Interviewer: What surface does this nanobody cover on its target, a bacterial MoaD/ThiS family protein?

Designer: A largely nonpolar patch, formed by a loop near the start of the chain, neighbouring helices and a strand near the end, with a few charged residues alongside. Every structure and binding outcome we discuss is computed rather than measured.

Interviewer: The target sequence is: MASVVLPAALRDVAGRDGRIEIDARNVRELFRRLREAYPALAELTEAGLAVSIDGEIVPDPMLEELRPDSEVHFLPQIGGG

The starting nanobody is: QVQLQESGGGSVQAGGSLKLSCAASGRTSDIYLMGWFRQAPGQDREFVATIFRRGAPAYADSVKGRFTISRDNAKNTGYLQMNSLKPEDTAVYYCAAVSLRDLDYGWEYGYWGQGTQVTVSS

The predicted pose of the binder on its target:
């Protein structure tokens, strides 16, 4: 099960201790299941935020595979430069 | 920097309604979350609701169905409509915000108002 690690500001919105466990093999499936289980968090999966998988920021997250124990974080994205 | 000012608090009887406002000023263009918290005497501060920049709301279970959060980005103002109020809703209510521009890696509520008192009588 991959873990979605919520930011501190959203800790009380969903999950257990700021984590949501989702069975998914890739980010596209993870985001779809996250939106289905927690519609209030859907905005996190939209464009405009950076995504980290296992500590690495990925430029095109929707194509990425996930390990069974991957950790996924959403990060602020500062404007282009 | 972002400054937040709450208004709309007061006293009502149980079953009544109040609408809180949170006016934001300063660097408001990147406010991603506007949230409401509350603290009753002798209690820890408690999450009430938050709303994403594009309007998706989230609520604590204790207020779902009774409270409605909204925001007007053109006015840089958030709102908390509180219906069917109960004595247990009595608390100081704080507006808080997360701004993506001022935090390099954080998603914490970094900006807070001074609070507005809500008192619900039985």
């Amino acid at each position: 099960m991959a873990s979605v690690v919520l930011p501190a500001a959203l800790r009380d919105v969903a999950g257990r201790d700021g984590r949501i466990e989702i069975d998914a093999r890739n980010v596209r499936e993870l985001f779809r299941r996250l939106r289905e289980a927690y519609p209030a968090l859907a905005e996190l999966t939209e464009a405009g935020l950076a995504v980290s998988i296992d500590g690495e920021i990925v430029p095109d997250p929707m194509l990425e595979e996930l390990r069974p124990d991957s950790e996924v974080h959403f990060l602020p994205q500062i404007g282009g430069g | 920097q972002v400054q937040l000012q709450e208004s709309g608090g007061g006293s009502v009887q149980a079953g009544g309604s109040l609408k809180l406002s949170c006016a934001a000023s300063g660097r408001t263009s990147d406010i991603y979350l506007m949230g409401w918290f509350r603290q009753a005497p002798g209690q820890d501060r408690e999450f009430v609701a938050t709303i994403f920049r594009r309007g998706a709301p989230a609520y604590a279970d204790s207020v779902k169905g009774r409270f409605t959060i909204s925001r007007d980005n053109a006015k840089n103002t958030g709102y908390l409509q509180m219906n069917s109020l109960k004595p247990e809703d009595t608390a100081v209510y704080y507006c808080a915000a997360v701004s993506l521009r001022d935090l390099d890696y954080g998603w914490e509520y970094g900006y807070w108002g001074q609070g507005t008192q809500v008192t619900v009588s039985s």

Numbering runs sequentially along each chain, not by an antibody scheme. Each mutant is compared with the working design, the best so far. In the binder's CDR3, Glu108 only grazes target Ala8. Tell me if Glu108Asp compromises predicted binding.

Designer: It doesn't; it strengthens it, and the mutation is kept. Asp108 packs against target Ala8, hydrogen-bonds to the Ala9 backbone and forms a salt bridge with Arg11. The shorter side chain probably holds the same charge in a better place.

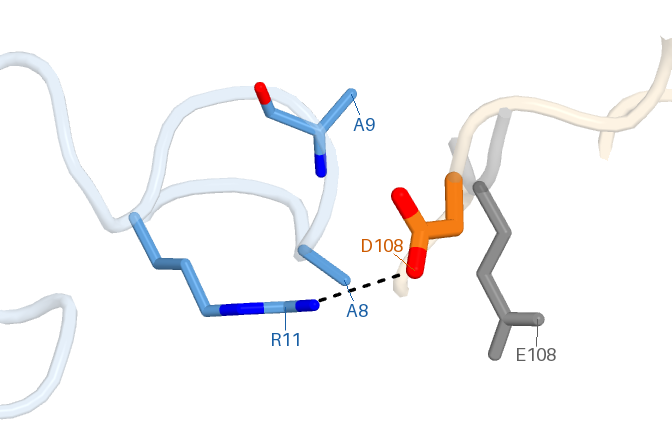
Glu108Asp beside target Ala8, Ala9 and Arg11, with the old side chain gray, the new one orange and target residues blue. In every panel, a dashed line is a polar contact in that particular model; a bond that most other predictions lack is treated as absent in the text.

Interviewer: Binder Ala58, in CDR2, rests on target Val13. Is predicted binding impaired by Ala58Ser?

Designer: Yes, severely. Serine still meets Val13, but binder Phe47 loses that contact, and binder Arg54 loses its salt bridge to target Glu46. A hydroxyl may be unwelcome against this nonpolar side chain.

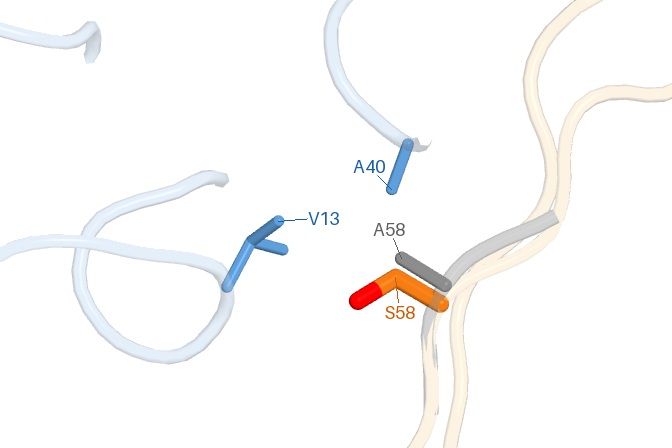
Ala58Ser with target Val13 and Ala40.

Interviewer: Take Leu103Gln, Asp108Glu and Tyr109Trp together. Binder Leu103 touches target Pro76, Asp108 has the contacts you described, and Tyr109 lies on target Ala9. Is predicted binding stronger or weaker?

Designer: Weaker. Trp109 packs on Ala9 and hydrogen-bonds to its backbone, but neither Gln103 nor Glu108 holds a steady contact. Undoing the earlier gain at 108 plausibly contributes, though this mutant can't separate the mutations.

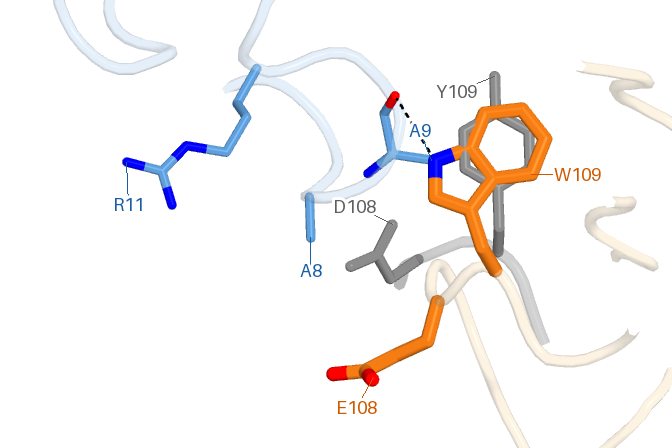
Asp108Glu and Tyr109Trp with target Ala8, Ala9 and Arg11.

Interviewer: Binder Pro57 barely reaches target Ala40. Tyr105 packs on target His73 and Leu75, hydrogen-bonding to the histidine. Trp107 covers target Pro7, Ala9 and Leu44, with hydrogen bonds to the backbone of Ala8, Ala9 and Phe74. Do Pro57Ala, Tyr105Pro and Trp107Arg together bring a predicted gain in affinity?

Designer: Yes, predicted affinity improves, and all three are carried forward. Ala57 stays marginal, Pro105 keeps the packing on His73 and Leu75, and Arg107 only brushes Ala8 and Ala9. Elsewhere, binder Tyr32 gains contacts with target Glu43 and Ala47, and binder Ala56 with target Ala40. The loops may settle better overall, but giving up so many tryptophan contacts makes the gain hard to explain, and no single mutation can take the credit.

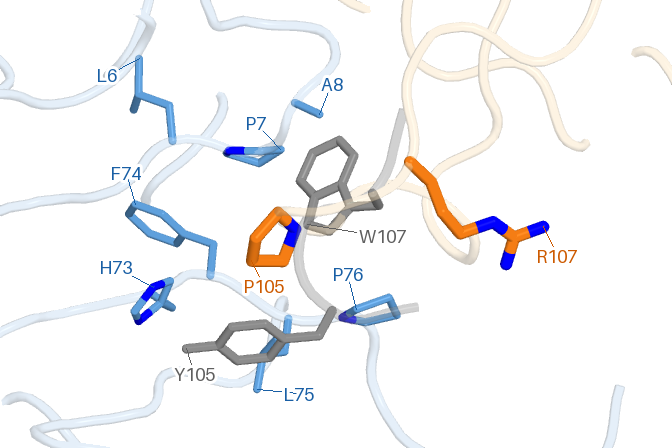
Trp107Arg and Tyr105Pro with target Leu6, Pro7, Ala8 and His73 through Pro76.

Interviewer: Binder Leu103 now sits against target Pro7. What does Leu103Ile do in the prediction?

Designer: It weakens binding. Isoleucine still touches Pro7, but binder Pro105 comes away from target Leu75. Branching next to the backbone may nudge this part of CDR3 out of position.

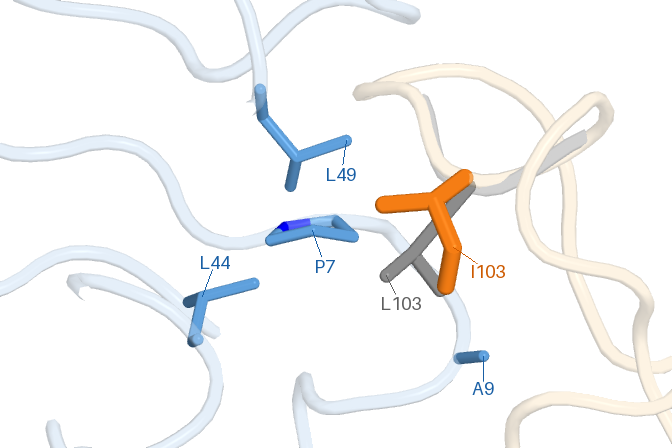
Leu103Ile with target Pro7, Ala9, Leu44 and Leu49.

Interviewer: Binder Phe52, in CDR2, contacts target Leu10, Ala40, Glu43 and Leu44. Tell me if Phe52Leu compromises predicted binding.

Designer: Yes, badly, and no reliable binding pose emerges. Leucine is also hydrophobic, but probably lacks the reach and flat face to span the target's Leu10 and the helix beside it.

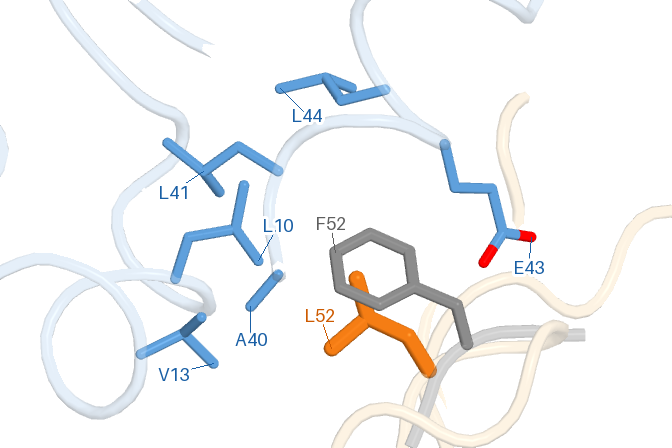
Phe52Leu with target Leu10, Val13, Ala40, Leu41, Glu43 and Leu44.

Interviewer: In CDR1, binder Tyr32 hydrogen-bonds to the backbone of target Glu43 and packs on Ala47. Is modelled binding impaired by Tyr32Phe?

Designer: No, it's preserved, though without a gain the working design keeps tyrosine. Phenylalanine retains the Ala47 packing, while a backbone hydrogen bond to Glu43 passes from binder Arg53 to Gly55. The tyrosine's hydroxyl seems dispensable.

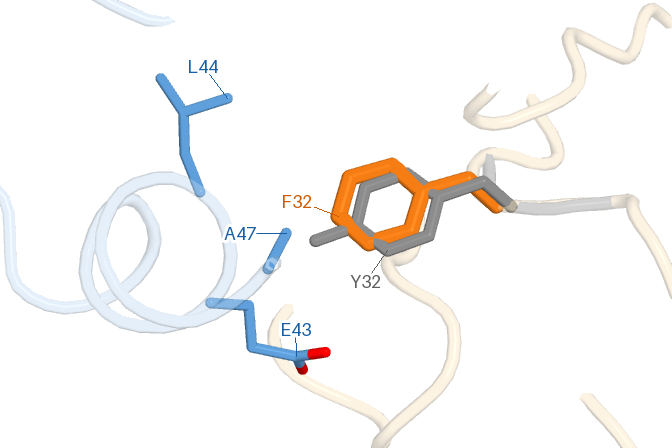
Tyr32Phe with target Glu43, Leu44 and Ala47.

Interviewer: Binder Asp104 makes a backbone-to-backbone hydrogen bond with target Ala8 and touches Pro76. Pick the word for Asp104Gly's predicted binding: stronger or weaker?

Designer: Neither; about equal, so aspartate stays. Glycine loses the Pro76 contact but keeps the hydrogen bond, which needs no side chain. That suggests the main chain does the useful work here.

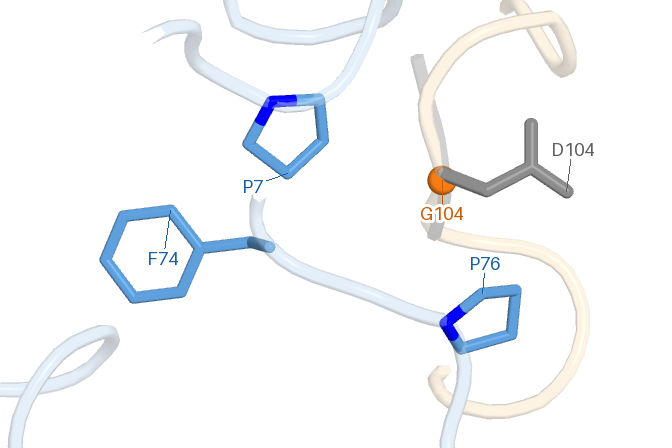
Asp104Gly with target Pro7, Phe74 and Pro76.

Interviewer: Binder Tyr109 still lies on target Ala9. Is Tyr109Ser predicted to be a gain-of-affinity mutation?

Designer: No, it sharply reduces predicted affinity, leaving no dependable pose. Serine is probably too small to cover Ala9, and the ring may also help brace CDR3.

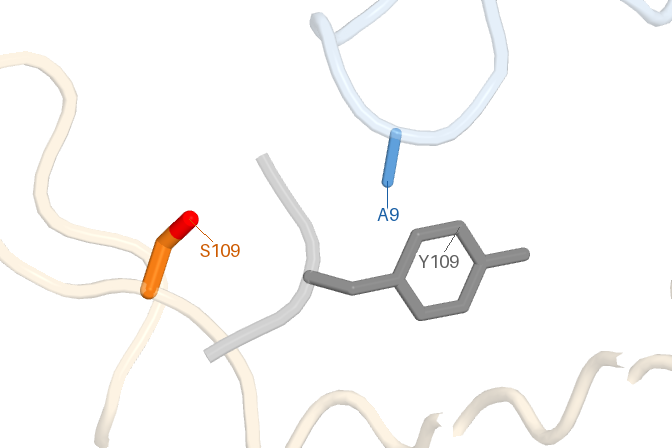
Tyr109Ser near target Ala9, with the mutant laid onto the working design's pose.

Interviewer: Binder Leu100, in CDR3, packs against target Leu49. What does Leu100Met do to predicted binding?

Designer: It weakens it. Methionine meets target Gln77 instead, while binder Tyr32 leaves target Ala47 and binder Pro105 leaves target Leu75. The longer side chain seems to fit less well than one compact leucine against another.

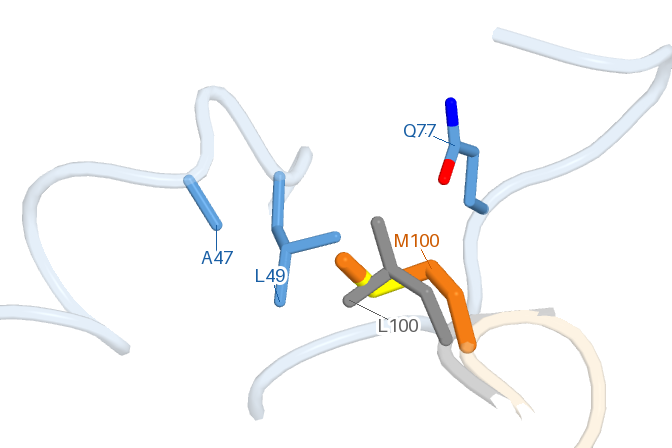
Leu100Met with target Ala47, Leu49 and Gln77.

Interviewer: Binder Pro105 rests on target His73 and Leu75. Tell me if Pro105Tyr, restoring the starting residue, compromises predicted binding.

Designer: No, it's intact but no better, so proline remains. Tyrosine packs on target Val5, Leu6, Pro7 and His73, and hydrogen-bonds to the backbone of Val5 and Phe74. Losses elsewhere, including binder Phe52's contact with target Leu44, may offset that. It also suggests that proline wasn't essential to the earlier triple mutant's gain.

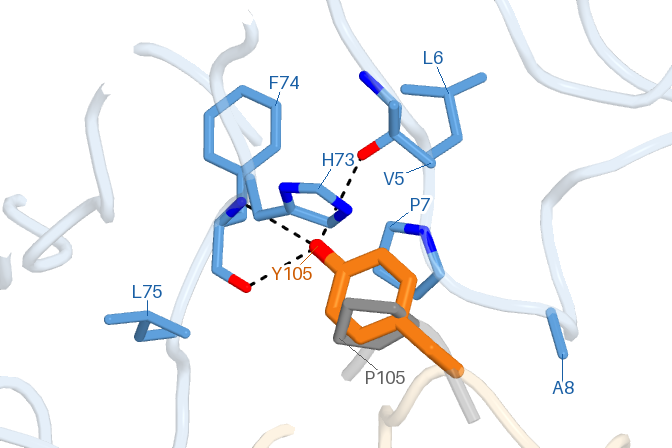
Pro105Tyr with target Val5 through Ala8 and His73 through Leu75.

Interviewer: Back to binder Tyr32, with its hydrogen bond to target Glu43 and packing on Ala47. Is predicted binding impaired by Tyr32Asn?

Designer: Yes, greatly. Asparagine hardly reaches Glu43, and nearby contacts unravel: binder Phe52 loses target Leu44, Ala56 loses its hydrogen bond to Glu43, and Leu100 shifts from target Leu49 to Leu44. Since phenylalanine is tolerated, the ring's bulk appears to matter more than polarity.

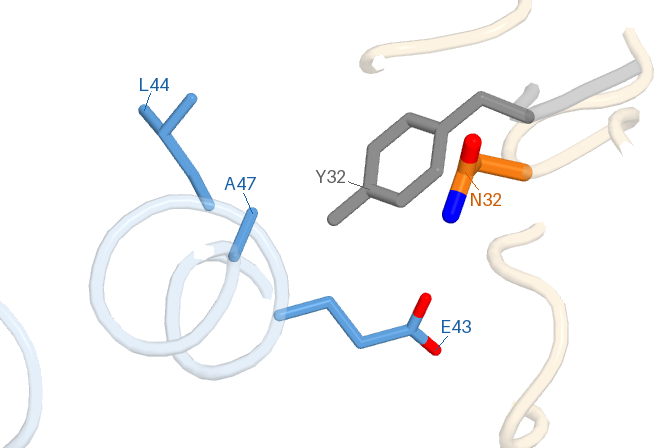
Tyr32Asn with target Glu43, Leu44 and Ala47.

Interviewer: Now combine Tyr32Phe, Leu103Gly and Asp104Glu. The old binder residues contact, in turn, target Glu43 and Ala47, then Pro7, then Ala8 and Pro76. Stronger or weaker in the prediction?

Designer: Much weaker, with no trustworthy pose. Tyr32Phe alone is neutral, which points toward the CDR3 mutations or the combination. Glycine at 103 would strip the packing from Pro7 and loosen the loop, but its effect isn't isolated.

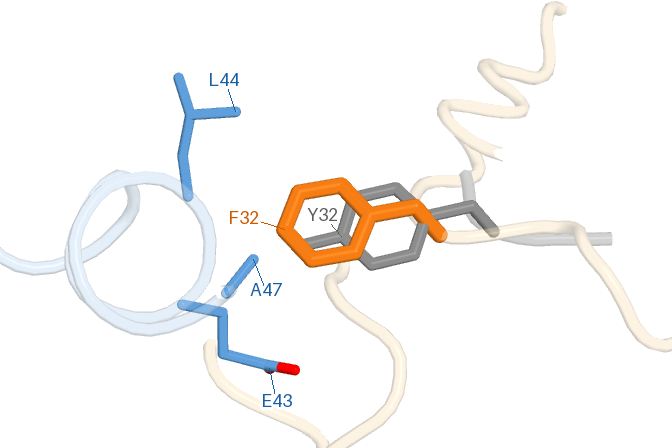
Tyr32Phe with target Glu43, Leu44 and Ala47.

Interviewer: Binder Phe52 spans target Leu10, Ala40, Glu43 and Leu44, Asp102 has no steady contact, and Tyr109 covers target Ala9. Do Phe52Gln, Asp102Glu and Tyr109Leu together raise predicted affinity?

Designer: No, they reduce it steeply, and the complex can't be modelled with confidence. Two rings disappear, both from positions already sensitive to replacement. Either loss could be enough, and we learn nothing separate about Asp102Glu.

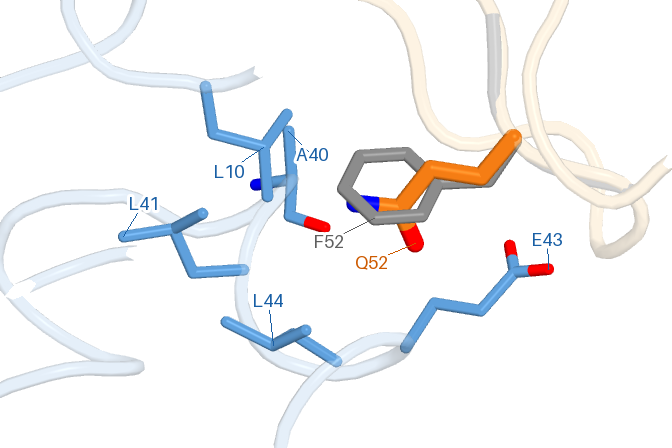
Phe52Gln with target Leu10, Ala40, Leu41, Glu43 and Leu44, the mutant laid onto the working design's pose.

Interviewer: Binder Val98, at the start of CDR3, only skims target Ala9. What does Val98Ile do to predicted binding?

Designer: It strengthens it, and joins the working design. Isoleucine packs properly on Ala9, with other contacts unchanged. Its extra carbon probably closes a small gap while keeping valine's branched shape.

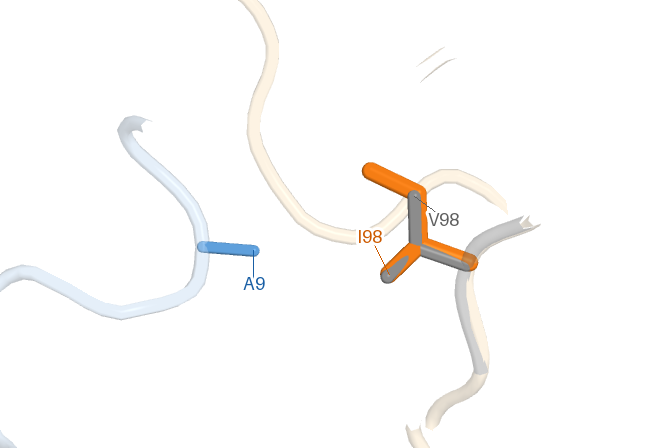
Val98Ile with target Ala9.

Interviewer: Binder Gly106 makes only glancing contact with target Ala8. Tell me if Gly106Phe compromises predicted binding.

Designer: It doesn't; it strengthens it, so this is kept too. Phenylalanine also just grazes Ala8, so the contacts don't explain the gain. Replacing a flexible glycine might steady CDR3, but that is conjecture.

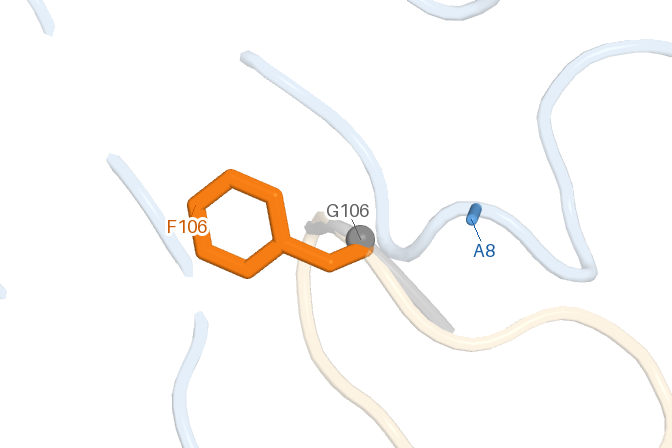
Gly106Phe with target Ala8.

Interviewer: Binder Leu100 remains against target Leu49. Is predicted binding impaired by Leu100Trp?

Designer: Yes, heavily. Tryptophan lies against Gly80 and Gly81 at the target's tail instead. As with methionine, binder Tyr32 loses target Ala47 and binder Pro105 loses target Leu75. Both larger residues seem unable to take leucine's place without disturbing their neighbours.

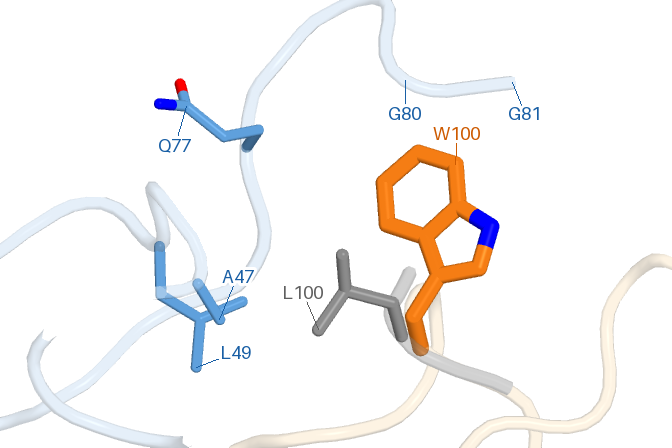
Leu100Trp with target Ala47, Leu49, Gln77, Gly80 and Gly81.

Interviewer: Binder Leu33, in CDR1, packs on target Leu10. Is the Leu33Phe mutant's predicted binding stronger or weaker?

Designer: Far weaker. The ring still reaches Leu10, and binder Leu100 picks up target Ala47 and Gln77, but the Tyr32 and Pro105 contacts with Ala47 and Leu75 go again. The added bulk probably crowds the centre of the interface and shifts the binder.

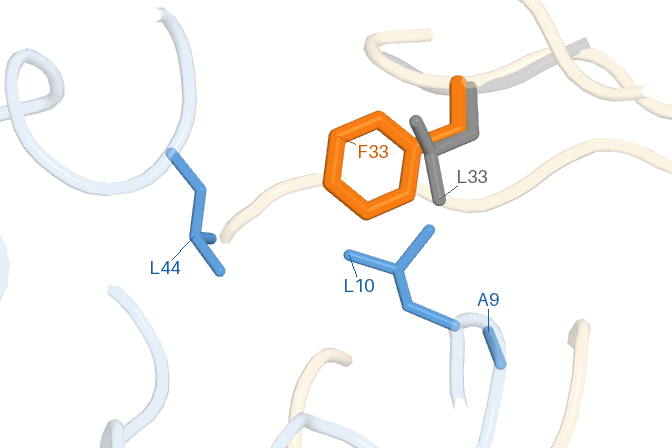
Leu33Phe with target Ala9, Leu10 and Leu44.

Interviewer: Binder Tyr109 packs on target Ala9, as Ile98 now does. Is Tyr109Gln a gain-of-affinity mutation in the prediction?

Designer: No, predicted affinity drops a long way, and no convincing pose remains. Glutamine is longer than serine yet also fares poorly, suggesting that this position needs a broad, largely nonpolar face.

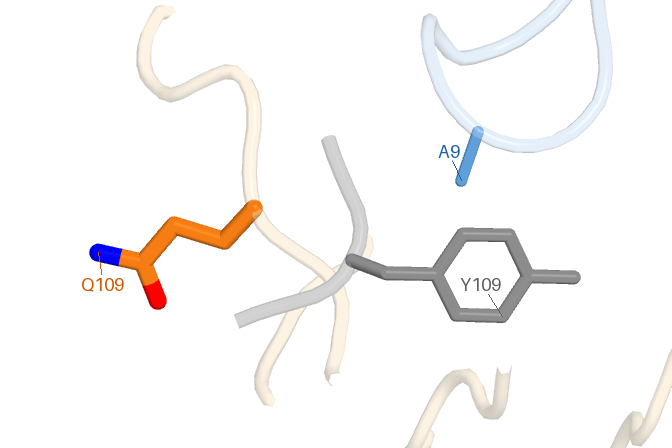
Tyr109Gln with target Ala9.

Interviewer: Which design comes out best overall?

Designer: The one carrying Pro57Ala, Val98Ile, Tyr105Pro, Gly106Phe, Trp107Arg and Glu108Asp. It is predicted to bind far better than the starting nanobody, with a confidently modelled interface.

Its sequence is: QVQLQESGGGSVQAGGSLKLSCAASGRTSDIYLMGWFRQAPGQDREFVATIFRRGAAAYADSVKGRFTISRDNAKNTGYLQMNSLKPEDTAVYYCAAISLRDLDPFRDYGYWGQGTQVTVSS

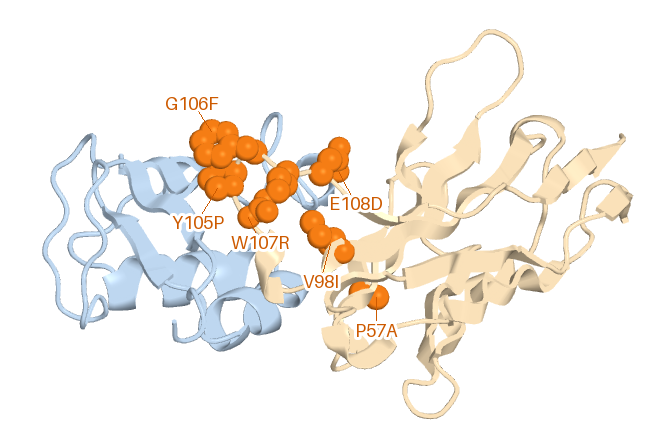
The whole final complex, with the target pale blue, the binder pale orange and side chains that differ from the start as orange spheres.

Interviewer: So what does this target want from a binder?

Designer: The predictions favor closely fitted nonpolar side chains, with aromatic rings at three binder positions. Phe52 spans target Leu10, Glu43 and Leu44, Tyr109 covers target Ala9, and tyrosine or phenylalanine at 32 rests on target Ala47. Around them, they favor binder Leu33 on target Leu10, Ala58 on Val13, Ile98 on Ala9, Leu100 on Leu49 and Leu103 on Pro7.

The favored polar contacts are a short acidic side chain at binder 108, paired with target Arg11, and backbone hydrogen bonds from CDR2 to target Glu43 and from binder 104 to target Ala8. There is latitude at 104, which accepts glycine, and at 105, which accepts proline or tyrosine. Phenylalanine is preferred to glycine at 106, for reasons that remain unclear.

The predictions argue against removing those three rings, enlarging Leu33 or Leu100, swapping Leu103 for isoleucine, or putting a hydroxyl at 58. Extra bulk is favored where it seems to fill a gap, as at 98, and disfavored where leucine already fits.